Side-chain replacements in a nanobody against HypC

The target is the hydrogenase isoenzymes formation protein HypC from Pseudomonadota.

Target sequence: MCLAIPAKVVAIDELGENATVMLGEVKKEVSLALVDDVSVDDFVLIHVGYALNKVSEEEAEKTLRLFAQAGVTP

Starting nanobody, numbered sequentially along the chain: EVKLVESGGGLVQPGGSLRLSCAASGFTGSPNIMGWYRQTPGKQRDLVADIFRSGNTEYGDSVKGRFTISRDNTKNTVYLQMNSLKPEDTAVYYCAAYDFDIGINIYWGQGTQVTVSS

The two are predicted to dock like this:
């Protein structure tokens, strides 16, 4: 099963090729090669170093709620 | 420190009403989701209702149409209006708050007893 985790974008590089996202308390760099129109404060689903697509804040919250209930943190 | 304080529980007759309140303190902003869960002895906590920062709500099937959740984001307070109460609504009701601004966090209150006695 492929697990995609929602993460908030906190920074984007000057070329728009990579973003820094917040995964729990840890910042991670992900590639934006597979997604368009990402801005700081957007939520994206991440998998294996890539942002796959944008999600709404509410959709991210529903997923993160499941992680909180299970006690899973990155 | 984050604290959740429930109030409004008690003993009520079938068909009656109660209003629960939960005041959250120690958050720097408003929690992403606030809600109510309930638990009877020997069972897992079940979702009663929750409400997102946006105002969108979710309800458990057994309480739809009878219970209404609302929130005041300026006070970080959530309310549960419980109408048409039934004996099967008897449980300990827990307030929950989810905060995802930094980390993936859930916080619980200590619970308030609701007893619906026929």
């Amino acid at each position: 099963m492929c697990l995609a985790i929602p993460a908030k974008v906190v920074a984007i590089d000057e070329l728009g090729e990579n973003a820094t996202v917040m995964l729990g308390e840890v910042k991670k760099e992900v590639s934006l090669a597979l997604v368009d129109d990402v801005s700081v404060d957007d939520f994206v689903l991440i998998h294996v170093g890539y942002a796959l697509n944008k999600v709404s804040e509410e959709e991210a919250e529903k997923t993160l709620r499941l992680f909180a209930q299970a006690g899973v943190t990155p | 420190e984050v604290k959740l304080v429930e109030s409004g529980g008690g003993l009520v007759q079938p068909g009656g009403s109660l209003r629960l309140s939960c005041a959250a303190s120690g958050f720097t902003g408003s929690p992403n989701i606030m809600g109510w869960y309930r638990q009877t002895p020997g069972k897992q906590r079940d979702l009663v209702a929750d409400i997102f920062r946006s105002g969108n709500t979710e309800y458990g099937d057994s309480v739809k149409g009878r219970f209404t959740i609302s929130r005041d984001n300026t006070k970080n307070t959530v309310y549960l209006q419980m109408n048409s109460l039934k004996p099967e609504d008897t449980a300990v009701y827990y307030c929950a708050a989810y905060d995802f601004d930094i980390g993936i966090n859930i916080y619980w209150g200590q619970g308030t007893q609701v007893t619906v006695s026929s």

All structures and outcomes described here are computed predictions, and none has been tested in the laboratory.

The first mutant is Arg53Ser + Ile104Trp. Binder Arg53, in CDR2, only grazes target Glu57, while Ile104, in CDR3, rests against target Leu64, Phe67, Ala68 and Pro74. Predicted affinity rises, and the mutant becomes the current lead. Ser53 hydrogen-bonds to target Glu57 and Glu61. Trp104 keeps the isoleucine's partners and also reaches target Ile5, Leu23, Val72 and Thr73. The broad indole ring probably fills this largely nonpolar pocket better, but either replacement could account for the gain.

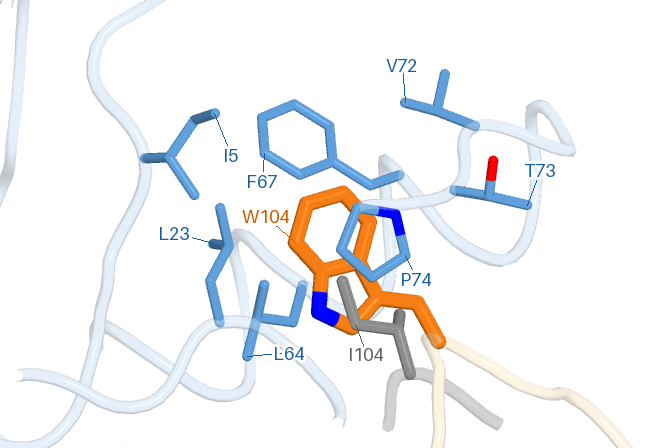
Ile104Trp, with the old side chain gray, the new one orange, and target residues including Ile5, Leu23, Phe67 and Pro74 blue. Each close-up shows one of several predicted models, with close polar atoms joined by dashes; the text goes by what most predictions agree on, which may be fewer bonds.

Glu58Tyr alters a binder CDR2 glutamate that forms a salt bridge with target Arg65. Predicted affinity falls sharply. The nanobody can no longer be placed reliably on HypC, plausibly because neutral tyrosine cannot supply the charge that pairs with the arginine.

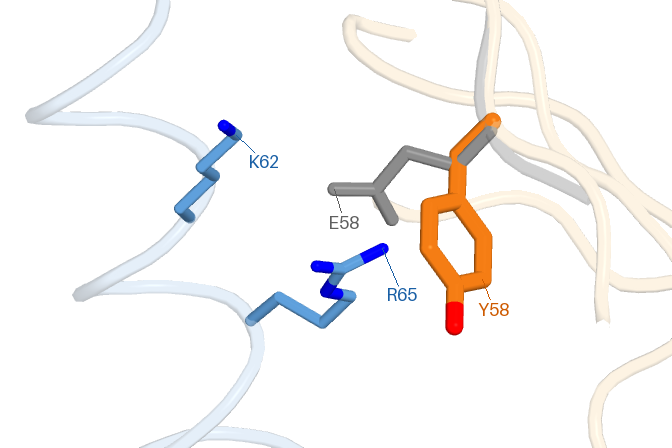
Binder Glu58Tyr, overlaid on the earlier pose, beside target Lys62 and Arg65.

In Asn32Asp + Asp50Asn, the original CDR1 asparagine lies against target Glu61, and the CDR2 aspartate makes another salt bridge to target Arg65. The calculation strongly disfavors the pair and finds no dependable binding geometry. Both replacements preserve shape, so charge is the likely cause: Asp32 could repel the glutamate, and Asn50 gives up an ion pair.

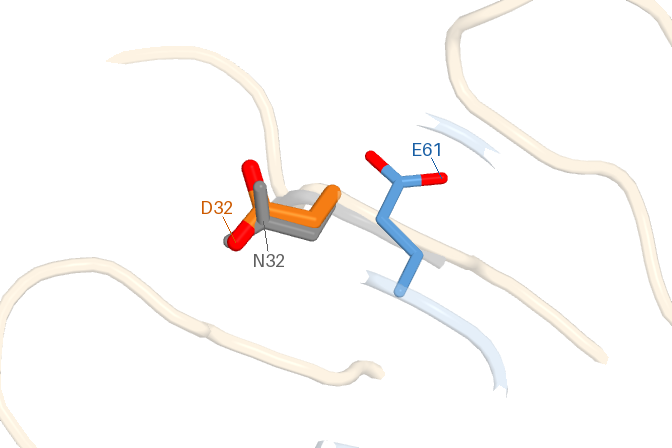
Asn32Asp, overlaid on the earlier pose, beside target Glu61.

Asn32Arg + Glu58Leu again changes the binder's neighbor of target Glu61, together with the glutamate paired with target Arg65. Predicted affinity drops far below that of the current lead, and the pose is uncertain. An arginine might seem well suited to an acidic neighbor, but any benefit may be outweighed by its bulk or by the loss of charge at binder position 58.

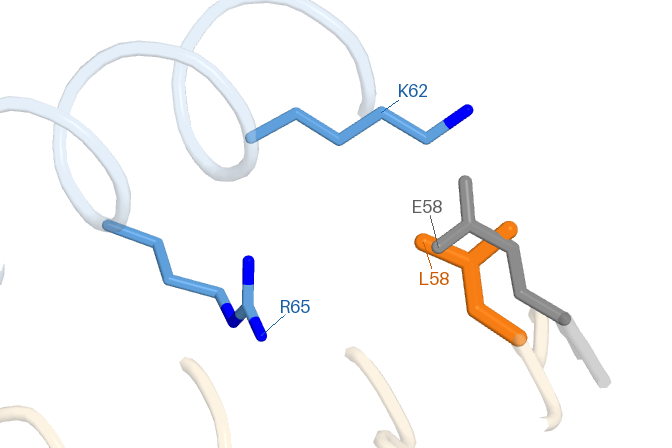
Binder Glu58Leu with target Lys62 and Arg65.

Trp104Ile + Ile106Phe changes two CDR3 residues, the tryptophan in the nonpolar pocket and an isoleucine touching target Ala68 and Gln69. This mutant is heavily disfavored by the calculation, which yields no trustworthy contacts. A ring at position 106 apparently cannot stand in for the one at 104, although the pair does not show which replacement does the harm.

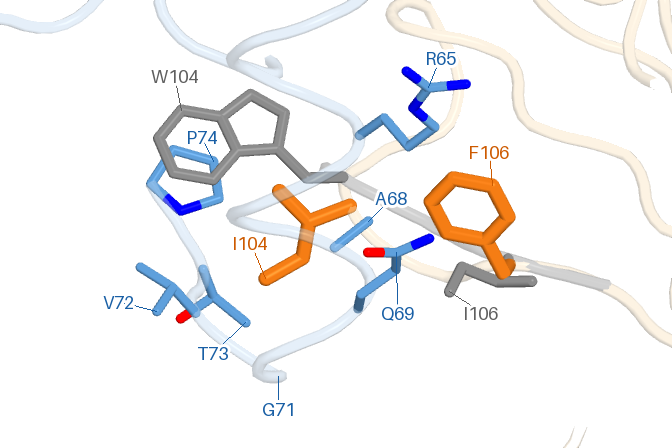
Trp104Ile + Ile106Phe, overlaid on the earlier pose, near target Ala68, Gln69, Val72 and Pro74.

Tyr98Arg + Ile106Thr also lies in CDR3. Tyr98 leans on target Arg65 and Ala68 and hydrogen-bonds to Gln69, sharing the latter two partners with Ile106. Predicted affinity falls. The nanobody shifts, with Arg98 forming a salt bridge to target Glu61 and touching Leu64, while Thr106 makes no lasting contact. Framework Tyr37 also loses its hydrogen bond to target Gln69. The new ion pair seems not to repay the contacts lost farther along the target helix.

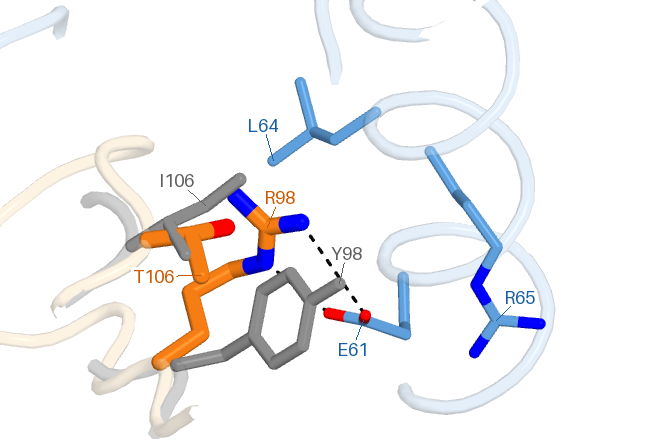
Tyr98Arg + Ile106Thr, with the old binder overlaid on the new pose, near target Glu61, Leu64 and Arg65.

Phe100Tyr adds a hydroxyl to a CDR3 ring that sits against target Glu61, Leu64 and Arg65. The result is a steep fall in predicted affinity, with no well-defined complex. The site may lack either room for the hydroxyl or a partner to compensate for removing it from water.

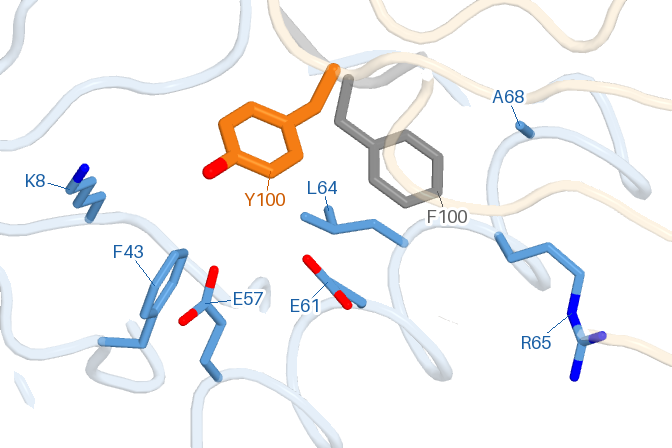
Phe100Tyr among target residues including Phe43, Glu61, Leu64 and Arg65.

Ile33Pro + Phe100Asp replaces the same ring along with a CDR1 isoleucine that touches target Glu61 and Arg65. The calculation strongly disfavors this mutant and cannot settle on a pose. Aspartate would exchange a nonpolar surface for a negative charge near target Glu61, and proline may distort CDR1. Either could be enough.

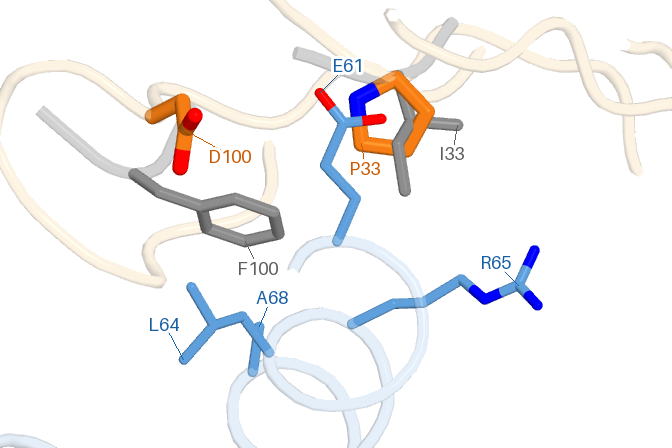
Ile33Pro + Phe100Asp, overlaid on the earlier pose, with target Glu61, Leu64, Arg65 and Ala68.

Asp50Leu + Phe52Pro acts on CDR2, where Asp50 pairs with target Arg65 and Phe52 lies across target Glu58, Lys62 and Arg65. Predicted affinity falls a long way, and the binding mode is unresolved. Likely costs include the missing charge, the missing aromatic face and the constraint proline places on the backbone.

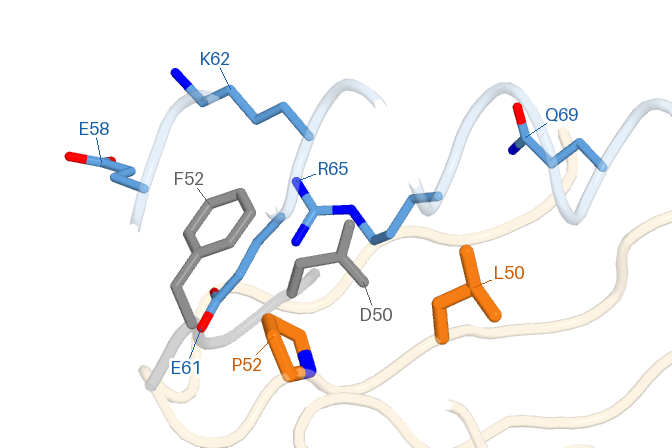
Asp50Leu + Phe52Pro near target Glu58, Lys62 and Arg65.

Ile33Val + Trp104Ile shortens the binder's contact with target Glu61 and Arg65 and returns the pocket residue to its starting identity. Predicted affinity falls markedly. Val33 retains target Glu61 but no longer reaches Arg65, and Ile104 touches only target Leu64, Phe67 and Ala68. A backbone hydrogen bond appears between binder Gly103 and target Gly24, while binder Ser53 loses its bond to target Glu57. Reduced packing is a reasonable explanation, though it cannot be assigned to position 104 alone.

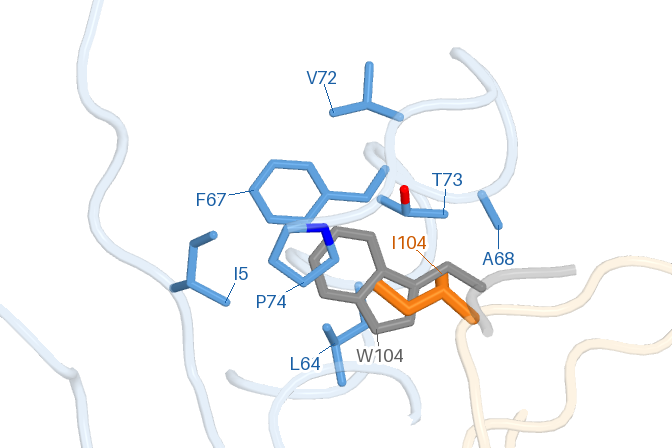
Trp104Ile with target residues including Ile5, Leu64, Phe67 and Pro74.

Asp101Lys + Ile106Met reverses a CDR3 charge at the fringe of target Gly24 and Glu25 and replaces the isoleucine against target Ala68 and Gln69. Predicted affinity is essentially unchanged, so neither replacement is kept. Met106 makes the same contacts as isoleucine, Lys101 only brushes target Gly24, and the backbone of binder Ser53 loses its hydrogen bond to target Glu61. Flexible methionine appears to be an adequate substitute.

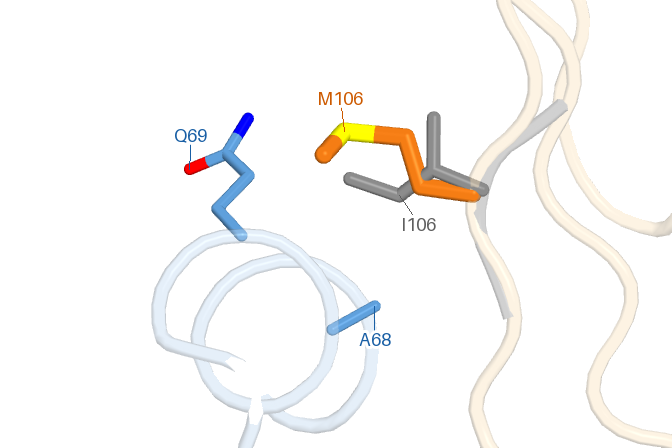
Ile106Met beside target Ala68 and Gln69.

Phe100Trp enlarges the binder ring that meets target Glu61, Leu64 and Arg65. It is strongly disfavored by the calculation, and no reliable arrangement emerges. Taken with the tyrosine result, this suggests a site with little space beyond what phenylalanine occupies.

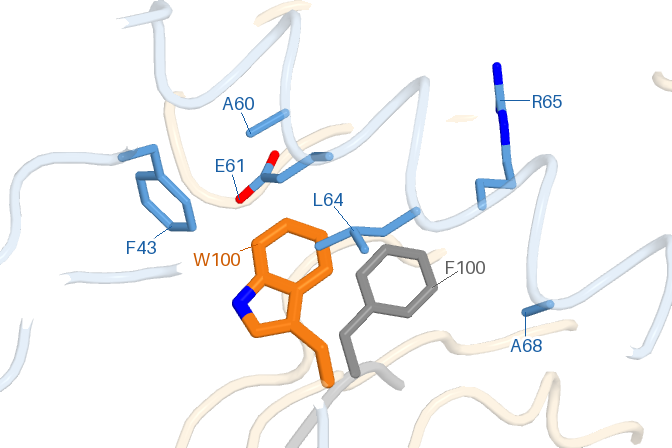
Phe100Trp among target residues including Phe43, Ala60, Glu61 and Leu64.

Ile106Phe now appears alone, at the binder's contact with target Ala68 and Gln69. Predicted affinity falls sharply, and the pose becomes doubtful even with Trp104 present. Since methionine seems tolerated, the problem is probably the width and rigidity of the ring. This replacement could by itself explain the result for Trp104Ile + Ile106Phe.

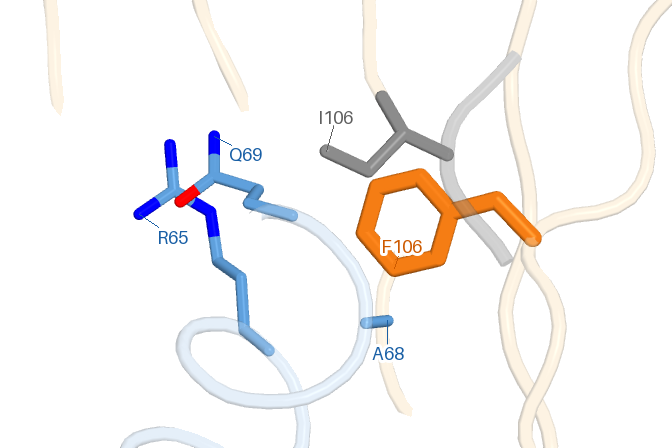
Ile106Phe beside target Arg65, Ala68 and Gln69.

Phe52Arg + Ser53Asn changes the CDR2 ring lying over target Glu58, Lys62 and Arg65, and the serine bonded to target Glu57 and Glu61. The calculation disfavors it by a wide margin and leaves its placement uncertain. Arg52 may be repelled by the two basic residues, and asparagine may be too long to reproduce the serine's hydrogen bonds.

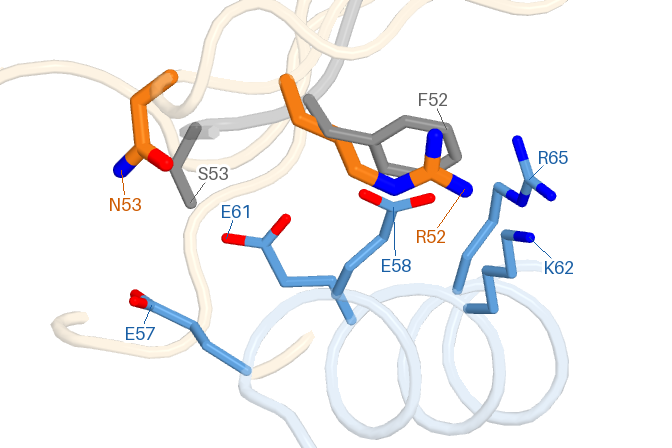
Phe52Arg + Ser53Asn, overlaid on the earlier pose, with target Glu57, Glu58, Glu61, Lys62 and Arg65.

Phe100Val puts a smaller, branched side chain in place of the ring against target Glu61, Leu64 and Arg65. There is a large fall in predicted affinity, without a credible pose. Valine probably cannot span the same surface. Because both larger and smaller residues fare poorly, this site seems to select for the particular shape of phenylalanine.

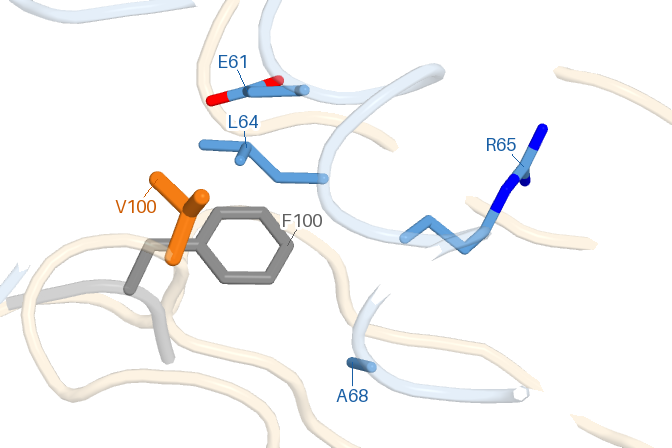
Phe100Val, overlaid on the earlier pose, with target Glu61, Leu64, Arg65 and Ala68.

Tyr98Gln + Asn105Gln replaces the tyrosine that engages target Arg65, Ala68 and Gln69, and a CDR3 asparagine in marginal contact with target Ala68. Predicted affinity falls steeply, and the new contacts cannot be assigned. Loss of the tyrosine is the likelier cause, given its larger part in the interface, but no mutant tests it alone.

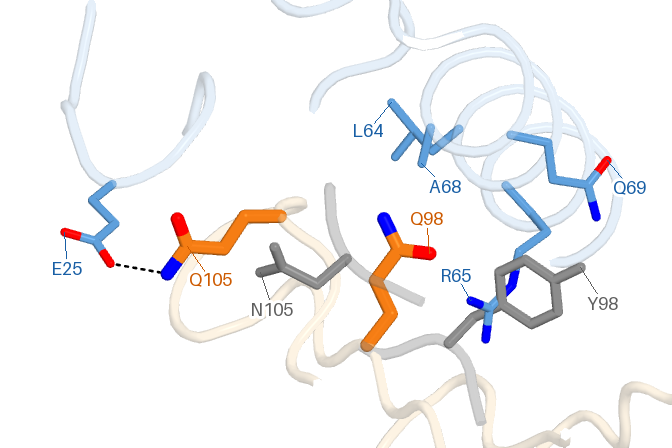
Tyr98Gln + Asn105Gln near target Arg65, Ala68 and Gln69.

Ser54Asn + Ile102Thr changes a CDR2 serine hydrogen-bonded to target Glu58 and a CDR3 isoleucine resting on target Glu25. The calculation favors this mutant, which becomes the current lead. Both new residues keep their predecessors' partners, while Trp104 loses touch with target Leu23, so the contacts do not explain the gain. A small polar threonine may suit its acidic neighbor better, but Asn54 could equally contribute.

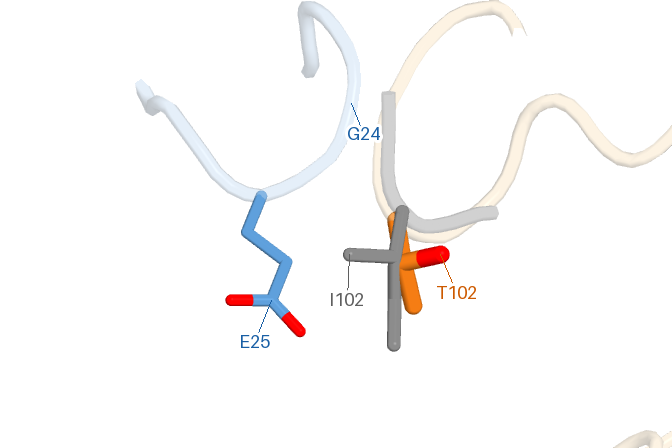
Ile102Thr beside target Gly24 and Glu25.

Asp101Thr, made on this new lead, replaces the CDR3 aspartate that skims target Gly24 and Glu25. Predicted affinity rises, and the replacement is kept. Thr101 remains just as peripheral, while Trp104 regains target Leu23 and Ile106 loses target Gln69. Relief of repulsion from target Glu25 is possible, but lysine here, alongside Ile106Met, brought no gain. Threonine's effect on loop shape may therefore matter as well.

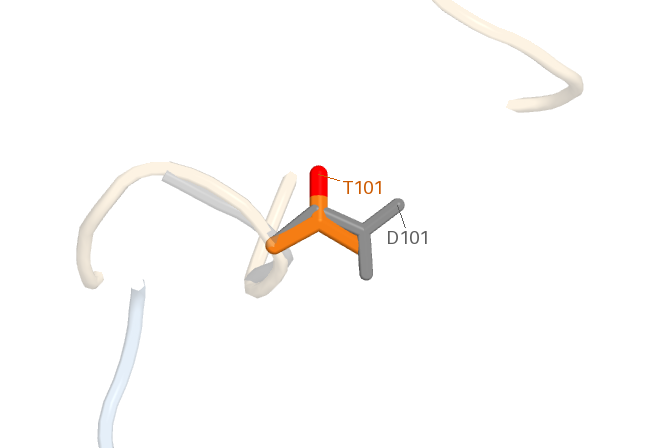
Asp101Thr, with no target residue near enough to be drawn.

The best design overall carries Arg53Ser + Ser54Asn + Asp101Thr + Ile102Thr + Ile104Trp. Its predicted affinity is far above that of the starting nanobody, and its interface is modelled with confidence.

Final sequence: EVKLVESGGGLVQPGGSLRLSCAASGFTGSPNIMGWYRQTPGKQRDLVADIFSNGNTEYGDSVKGRFTISRDNTKNTVYLQMNSLKPEDTAVYYCAAYDFTTGWNIYWGQGTQVTVSS

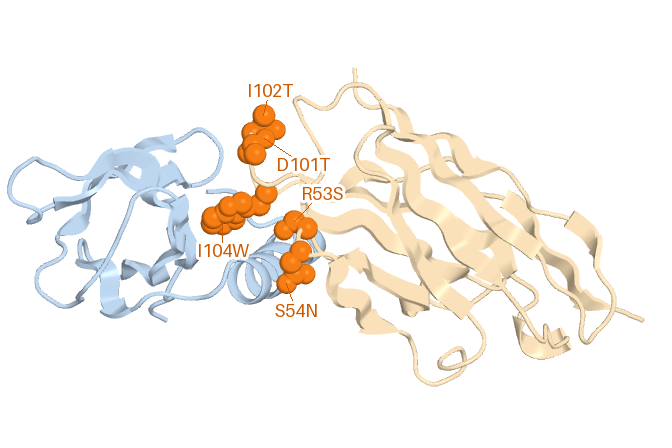
The final complex, with HypC pale blue, the nanobody pale orange, and side chains that differ from the start as orange spheres.

The predictions favor a binder that follows the changing chemistry of the HypC helix from Glu57 to Gln69. At its acidic end, small neutral hydrogen-bonding residues serve well: binder Ser53, Asn54 and Asn56 bond to the glutamates, with Asn32 alongside. Target Arg65 calls for acidic partners at binder positions 50 and 58, the latter also pairing with target Lys62 in the final model. Binder Ile33, Phe52, Tyr98 and Phe100 surround that arginine, and Tyr37 and Tyr98 hydrogen-bond to target Gln69. The adjoining nonpolar pocket appears best filled by tryptophan at 104, while threonines at 101 and 102 suit the edge near target Glu25.

The calculations argue most directly against replacing binder Phe100, exchanging binder Glu58 for tyrosine, or putting phenylalanine at 106, where isoleucine or methionine fits. Paired replacements add less certain warnings against neutralizing Asp50, placing a charge at 32, removing the rings at 52, 98 or 104, and introducing proline at 33 or 52.